Minibinder variants against a DUF4402 domain-containing protein

The target is a DUF4402 domain-containing protein from Novosphingobium, and the sequence shown may be only one domain of it.

Target sequence: MRHPCSNPPASRYRRAGIGCIAAAGLALTATPAAAGTVELVVVQPLDFGAMVVLGAARKQITPDGRITASGLAAVPGAREGAAEFILRYRPDSPGRSALLLVTLATASPLTVNGSTGTLTGLATDLPGLLGLTNGQSRTLRLTPCAALLCETRIRVGGTLTLSGGSTAASFSFPLQVTARLLAEL

Starting binder, the first baseline: KFGDELDGDVVEVLFQYPPSDTPKIIAEKVIKLAKKLLKDFDFVRIITKFKSESKYRRFVANLFNLAEDKYDVEVVELIEKDGIQELTYLIALK

The two are predicted to dock like this:
Amino acid sequence: MRHPCSNPPASRYRRAGIGCIAAAGLALTATPAAAGTVELVVVQPLDFGAMVVLGAARKQITPDGRITASGLAAVPGAREGAAEFILRYRPDSPGRSALLLVTLATASPLTVNGSTGTLTGLATDLPGLLGLTNGQSRTLRLTPCAALLCETRIRVGGTLTLSGGSTAASFSFPLQVTARLLAEL
Amino acid sequence: KFGDELDGDVVEVLFQYPPSDTPKIIAEKVIKLAKKLLKDFDFVRIITKFKSESKYRRFVANLFNLAEDKYDVEVVELIEKDGIQELTYLIALK
């Protein structure tokens, strides 16, 4: 019995045609797809900018970037805003959804120029990550990805509580976020 | 429901399975175990070890499919050490 893709001279269609069709059909099957991948791209940190602490102070940044503050004077020109990340999912085949383990960690409290800032009230604009807190992991289910690559943007806000100090201080929290692929569904 | 502090009684289980069990069979056994324990506890914390990434990924997929509308499942930790993947997850009634 010959290999379906063997090429004897004048291999034609009486049976070899059927066997060659099977080999051609095999050539039409996709190669085994690589397992899906996920990548997390850091766009920007959670940045409260620069300020002078006037007493017990508080600053809140929402995931959509709204800022409220009390007990401080802002120093113009410093960047402030929510943290932003991009989840890039490349499915093993179009139409898959990913199940991810997402972990967030950051250093808190920080002391800068005699002022101590404590980060609390972490909040995200992604419903599957509601209740995400420092040092915790969450299971995130992405929507099905009909393309070769789908991106999910994640914004993270928080509340800075300040004490001490009377000199200008700048508070930025580099959020250490990881995403691991648990399954493709 | 699966925040920093679990509101309710928790039982922790180190789940072991025969090496010949498929990911689907393992997930079926886990759901069956969780069903029994959730009669007496609010949360079941399960630790399960795997020796390959494909096996734990297929297990997780099967577990979430089996849980569907009846159970909430949350993976809370995945540790890889010496070629062994240790998965920690919580199960509760929906």

Every structure and every binding outcome below is computed, not measured, so read each effect as a model's prediction.

1. The first variant has two changes: lysine in place of Arg57, on the binder's second helix, and tyrosine in place of Glu77, on its third strand. Once both are made, the interaction with the target is predicted to be severely undermined, and the baseline stays. In the baseline, Arg57 lies against the target's Leu181 and Leu182, while Glu77 only grazes Leu101. The variant's model is too uncertain to show what replaces these contacts. Lysine keeps the positive charge but not arginine's broad, flat end group, which may matter beside two leucines. The tyrosine could equally be at fault.

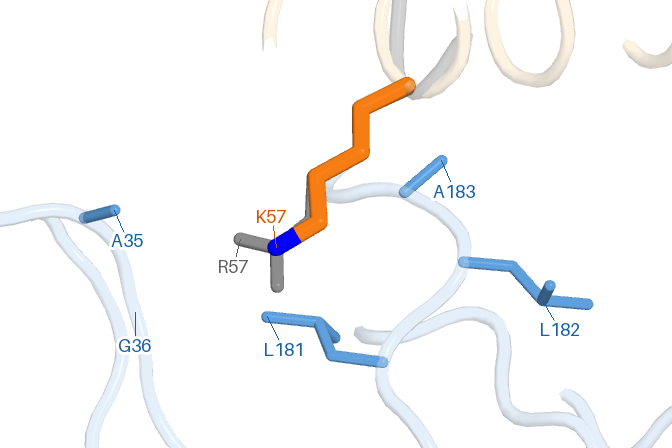
Lysine in place of Arg57, with the old side chain in gray, the new one in orange and the target's Ala35, Gly36, Leu181, Leu182 and Ala183 in blue. Dashes in these pictures mark polar contacts in a single prediction; a bond that most other predictions lack is treated as absent in the text.

2. Next comes a single change, arginine in place of Glu74, on the third strand. Where it is made, the binder's predicted affinity slips, and the baseline is kept. Glu74 rests against the target's Arg138 and Thr139, and its side chain hydrogen-bonds to the backbone of Thr139. No reliable model shows where the arginine goes. The change reverses the charge beside the target's Arg138, so repulsion between two positive groups is a likely contributor.

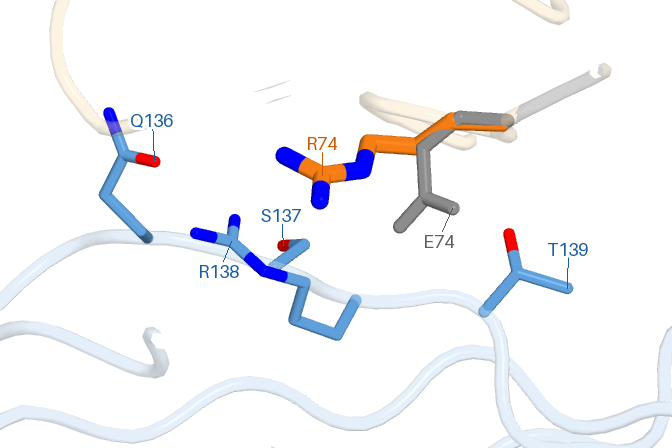
Arginine in place of Glu74, near the target's Gln136, Ser137, Arg138 and Thr139.

3. This variant pairs asparagine in place of Phe2, in the loop near the start of the chain, with isoleucine in place of Leu78, on the third strand. The prediction is a large regression from the baseline, which therefore stands. Phe2 offers a backbone hydrogen bond to the target's Arg138. Leu78 offers one to Arg180 and also lies against that residue. The variant's own contacts can't be read with confidence. Since other side chains can also allow backbone bonds, the old contacts alone don't explain the loss. Perhaps asparagine, small and polar, is a poor stand-in for a large aromatic ring, but the two changes can't be separated.

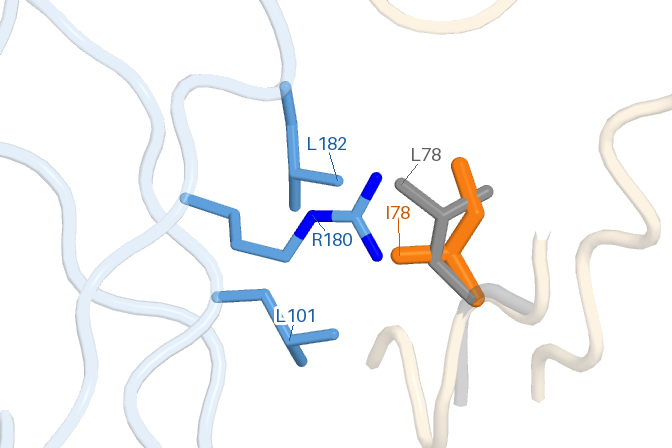
Isoleucine in place of Leu78, with the target's Leu101, Arg180 and Leu182.

4. Two changes are made together here: alanine in place of Val60, on the second helix, and methionine in place of Glu80, on the third strand. The pair greatly weakens predicted binding, so the baseline doesn't move. Val60 sits against the target's Ala183, and Glu80 forms a salt bridge with Arg180. The model of the variant is too unsure to reveal new contacts. Methionine has no charge to offer Arg180 and alanine has less bulk to offer Ala183, so either change, or both, may be responsible.

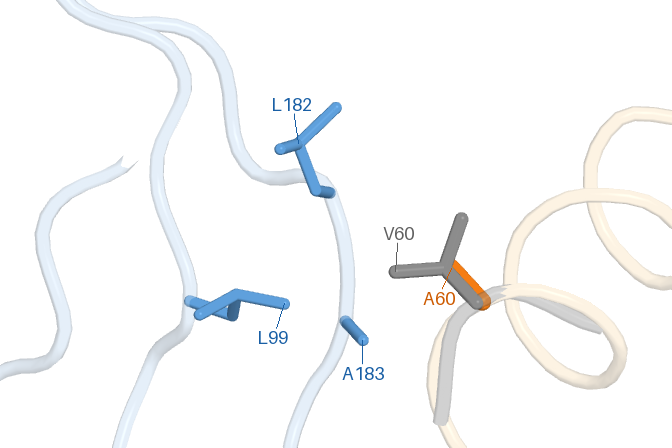
Alanine in place of Val60, with the target's Leu99, Leu182 and Ala183.

5. Alanine replaces Gln16, in a loop, and threonine replaces Val76, on the third strand. Once these are in, the interaction with the target is predicted to be strengthened, and this variant becomes the new baseline. Gln16 has no lasting contact with the target, and neither does the alanine. Position 76 brushes the target's Leu101 and Ser137 both before and after. The contacts therefore don't explain the gain, nor do they show which change brings it. Threonine is close to valine in size, which may be why the fit there survives.

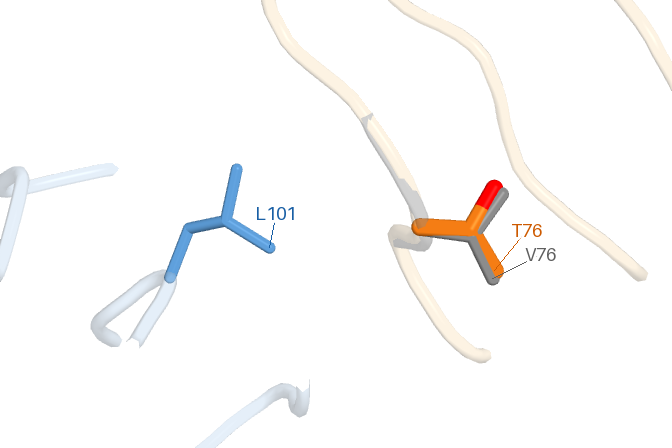
Threonine in place of Val76, beside the target's Leu101.

6. Leucine takes the place of Val60, the helix residue that touches the target's Ala183. Where this change is made, predicted affinity slips, and the baseline remains as it was. The binder's pose shifts, and the new side chain lies against Leu182 instead of Ala183. Leucine is longer than valine, so it may simply not fit the same space. More nonpolar bulk is not automatically better at a close-fitting position.

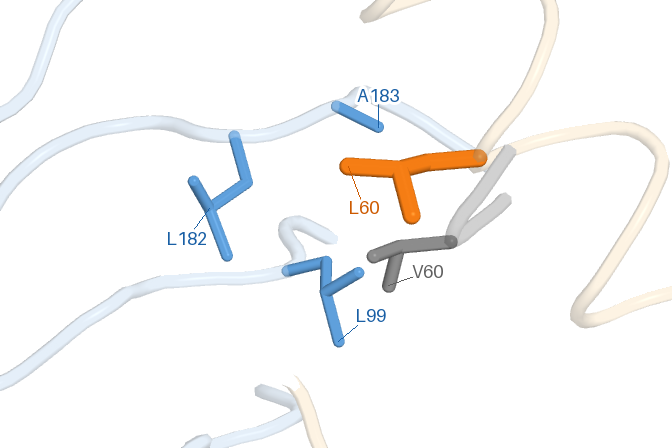
Leucine in place of Val60, with the target's Leu99, Leu182 and Ala183.

7. Two loop changes follow: leucine in place of Ala16 and glycine in place of Ser20. The variant is predicted to be a regression from the baseline, which is retained. Neither position has a lasting contact with the target, before or after. Elsewhere, the binder's Asp4 gains a salt bridge with the target's Arg138, yet the prediction still falls. The contacts don't account for that. One possibility is that glycine, the most flexible residue, loosens the loop, but leucine's added bulk is not ruled out.

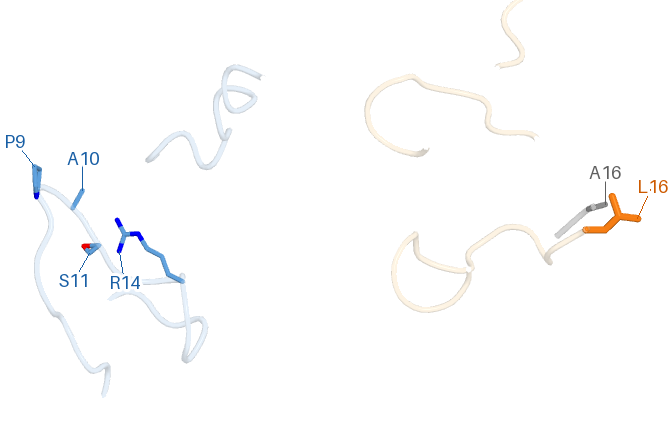
Leucine in place of Ala16, with the nearby target residues Pro9, Ala10, Ser11 and Arg14.

8. Arginine replaces Tyr56, on the second helix, and threonine replaces Glu86, on the fourth strand. Together they improve predicted binding, and the variant becomes the baseline. Tyr56 only skims the target's Arg180, Leu181 and Leu182. Arg56 lies against Leu182, and its side chain hydrogen-bonds to the backbone of Leu181 and Leu182. The pose shifts, and neighbouring Arg57 gives up its contact with Leu182 while gaining a side-chain hydrogen bond to the backbone of Gly36. Arg56 does sit near the like-charged Arg180, but its new hydrogen bonds may outweigh that cost. Position 86 has no lasting target contact, though its share in the gain is untested.

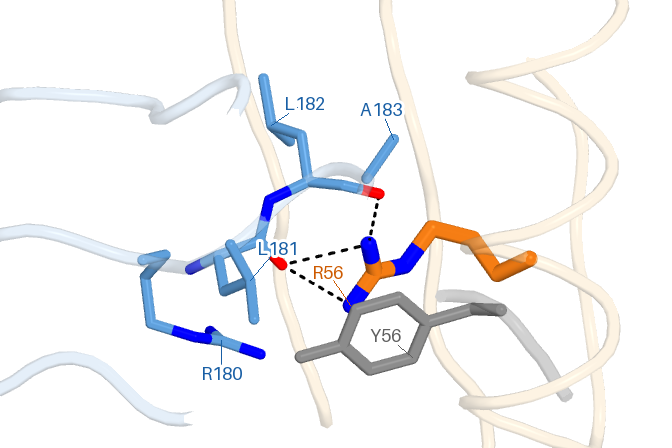
Arginine in place of Tyr56, with the target's Arg180, Leu181, Leu182 and Ala183.

9. Alanine stands in place of Lys32, on the first helix. Once this is done, the interaction is predicted to be preserved much as in the baseline, which carries on unchanged. Lys32 has no lasting contact with the target, and neither does Ala32. The pose shifts a little, but losing a charged side chain here appears to cost nothing, plausibly because it lies away from the interface.

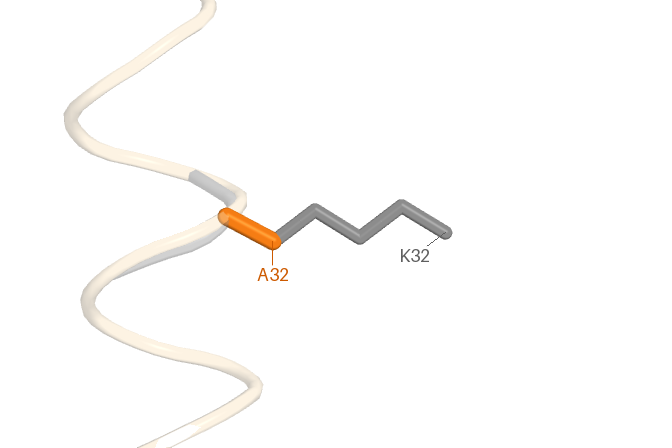
Alanine in place of Lys32, where no target residue is close enough to be drawn.

10. Alanine now replaces Leu87, on the fourth strand. Where this change is made, predicted affinity drops steeply, and the baseline is kept. Leu87 has only a marginal contact with the target's Leu182, and Ala87 has none. So small a contact seems too little to explain so large a drop. The binder also settles in a different pose, so the missing nonpolar bulk may disturb the binder itself more than it disturbs any direct contact.

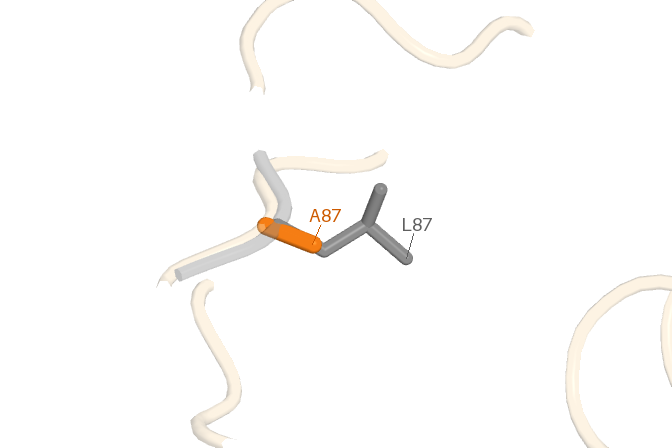
Alanine in place of Leu87, where no target residue is close enough to be drawn.

11. This variant combines asparagine in place of Leu33, on the first helix, with tryptophan in place of Leu87. It is predicted to be a large regression from the baseline, which stays. Trp87 does rest against the target's Leu182, more firmly than leucine did. But the pose shifts, and Arg56 loses its hydrogen bond to Leu181, Arg57 loses its bond to Gly36, and Val60 loses its contact with Leu182. Tryptophan's size may force that shift, although polar Asn33 could also be unsettling the helix. One new contact doesn't make up for three lost ones.

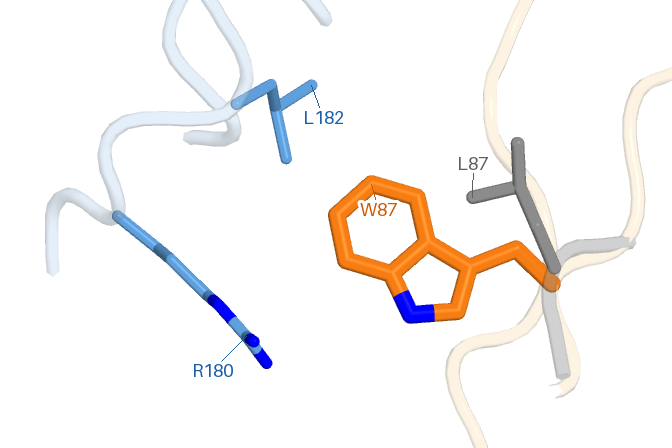
Tryptophan in place of Leu87, with the target's Arg180 and Leu182.

12. Leucine replaces Val75, on the third strand. The change greatly weakens predicted binding, and the baseline holds. Val75 touches the target's Leu101 and Leu182, and its backbone hydrogen-bonds to Thr139. Leu75 keeps the backbone bond and the contact with Leu182 but loses Leu101. The pose shifts, and neighbouring Glu74 no longer rests against Thr139. Leucine's different shape probably fits less well between the two target leucines.

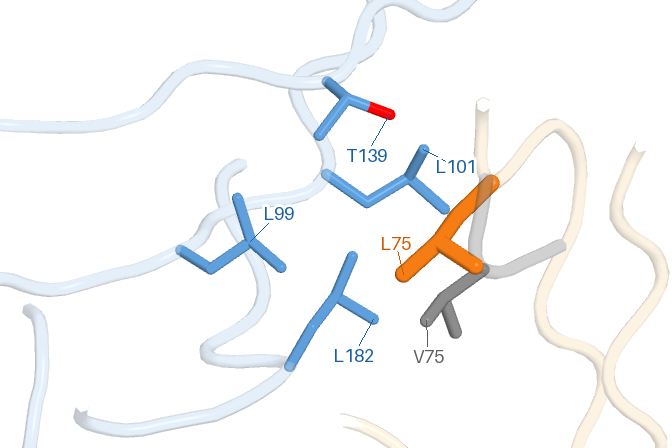
Leucine in place of Val75, with the target's Leu99, Leu101, Thr139 and Leu182.

13. The same leucine in place of Val75 returns, now with glutamate in place of Gly3, in the loop near the start of the chain. Once both are present, the interaction is predicted to be badly undermined, and the baseline is unchanged. Gly3 makes only slight contact with the target's Arg138. A glutamate could in principle attract that positive charge, but the model is too uncertain to show whether it does. Leu75 is costly on its own, so it may explain much of this loss, and any effect of Glu3 stays hidden.

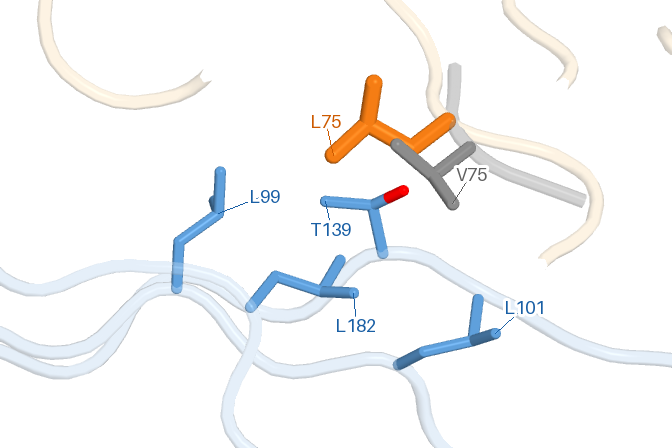
Leucine in place of Val75, in the variant that also carries Glu3, with the target's Leu99, Leu101, Thr139 and Leu182.

14. Arginine in place of Glu74 is tried again, this time on the current baseline. Predicted affinity is roughly preserved, and the baseline stays. Glu74 had a side-chain hydrogen bond to the backbone of Thr139 and lay against that residue. Arg74 loses both and sits near the like-charged Arg138. Meanwhile, the binder's Asp4 gains a salt bridge with Arg138, which may offset the loss. The same change was unfavorable in the starting design, so its effect depends on its surroundings.

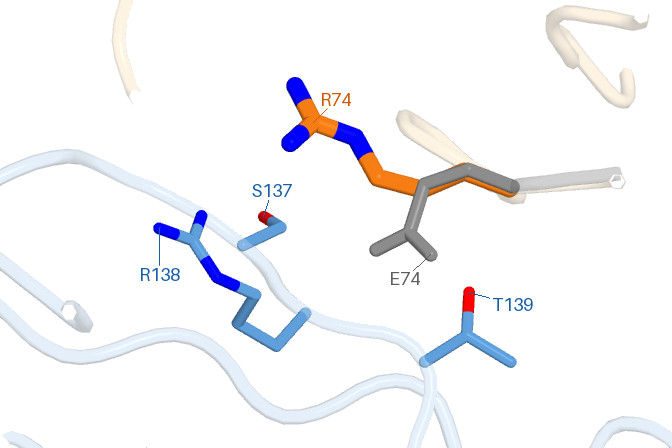
Arginine in place of Glu74 on the later baseline, with the target's Ser137, Arg138 and Thr139.

15. Valine replaces Glu12, on the first strand, and methionine replaces Glu74. The pair is predicted to be a regression from the baseline, which remains. Glu12 has no lasting contact with the target, and neither does Val12. Met74 lies against Arg138 and Thr139 but can't renew glutamate's side-chain hydrogen bond to the backbone of Thr139. That loss is a reasonable explanation, though Val12 may contribute.

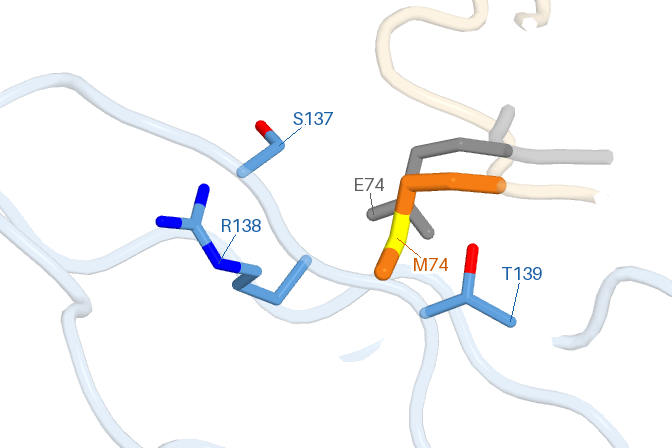
Methionine in place of Glu74, with the target's Ser137, Arg138 and Thr139.

16. Leucine takes the place of Asp4, in the loop near the start of the chain. The change improves predicted binding, and the variant becomes the baseline. Asp4 hydrogen-bonds to the target's Thr133 and lies against Gln136. Leu4 gives up the hydrogen bond and keeps the contact with Gln136. A nonpolar side chain may do better here because no charge has to be shielded from water when the surfaces meet.

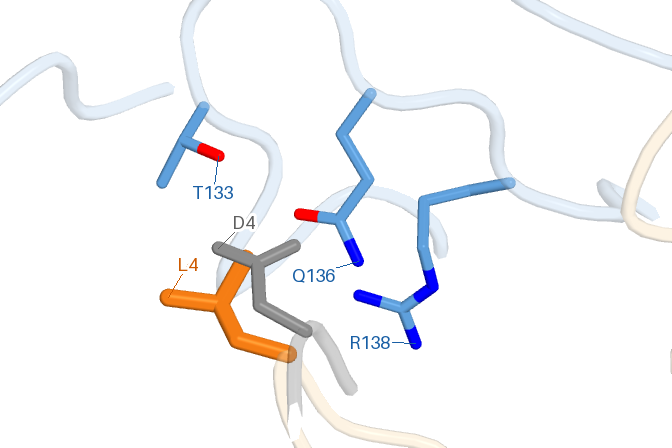
Leucine in place of Asp4, with the target's Thr133, Gln136 and Arg138.

17. Leucine in place of Val60 is tried once more, on the latest baseline. Where it is made, predicted affinity slips, and the baseline is kept. Val60 touches both Leu182 and Ala183, while Leu60 keeps only Leu182. Glu80 gains a salt bridge with Arg180 and Arg56 now lies against Leu182, but Arg56 loses its hydrogen bond to Leu181, Arg57 its bond to Gly36, and Phe64 its contact with Thr139. As before, the longer side chain probably fits poorly beside Ala183.

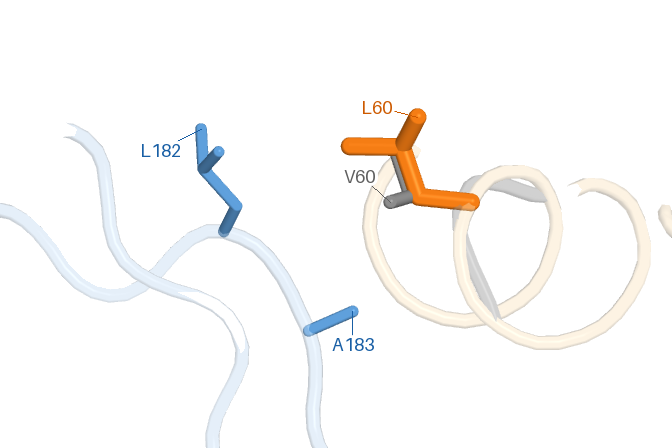
Leucine in place of Val60 on the latest baseline, with the target's Leu182 and Ala183.

The best design overall is the one with leucine at position 4. It also carries Ala16, Arg56, Thr76 and Thr86, and its predicted binding is far better than the starting binder's.

Final binder: KFGLELDGDVVEVLFAYPPSDTPKIIAEKVIKLAKKLLKDFDFVRIITKFKSESKRRRFVANLFNLAEDKYDVEVTELIEKDGIQTLTYLIALK

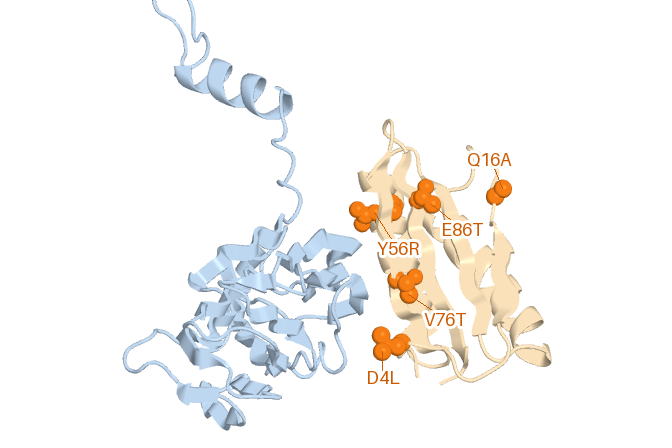
The whole final complex, with the target in pale blue, the binder in pale orange and the changed side chains as orange spheres.

What this target wants from a binder, as far as the predictions go, is a closely fitted nonpolar center with well-placed polar groups around it. On the second helix, they favor valine at 60, beside Leu182 and Ala183. Leucine does worse there twice, and alanine fails in company with another change. Phe64 adds nonpolar contact with Leu99 and Thr139. On the third strand, valine at 75 suits the space between Leu101 and Leu182, and leucine is costly.

Around that center, the predictions favor side chains that reach the target's exposed backbone. Arg56 and Arg57 do this at Leu181, Leu182 and Gly36, and Glu74 does it at Thr139 while also pairing with Arg138. Glutamate is the safest choice at 74, although arginine is tolerated in one setting. At position 4, a nonpolar leucine against Gln136 is favored over aspartate.

Leu87 touches the target little, yet neither replacement holds up: alanine fails alone, and tryptophan fails alongside a second change. The things to avoid are extra bulk where the fit is already close, the loss of nonpolar bulk at 87, and any new contact that shifts the pose and breaks several old ones. The parts played by positions 16, 76 and 86 remain open, because their changes were only tested in pairs.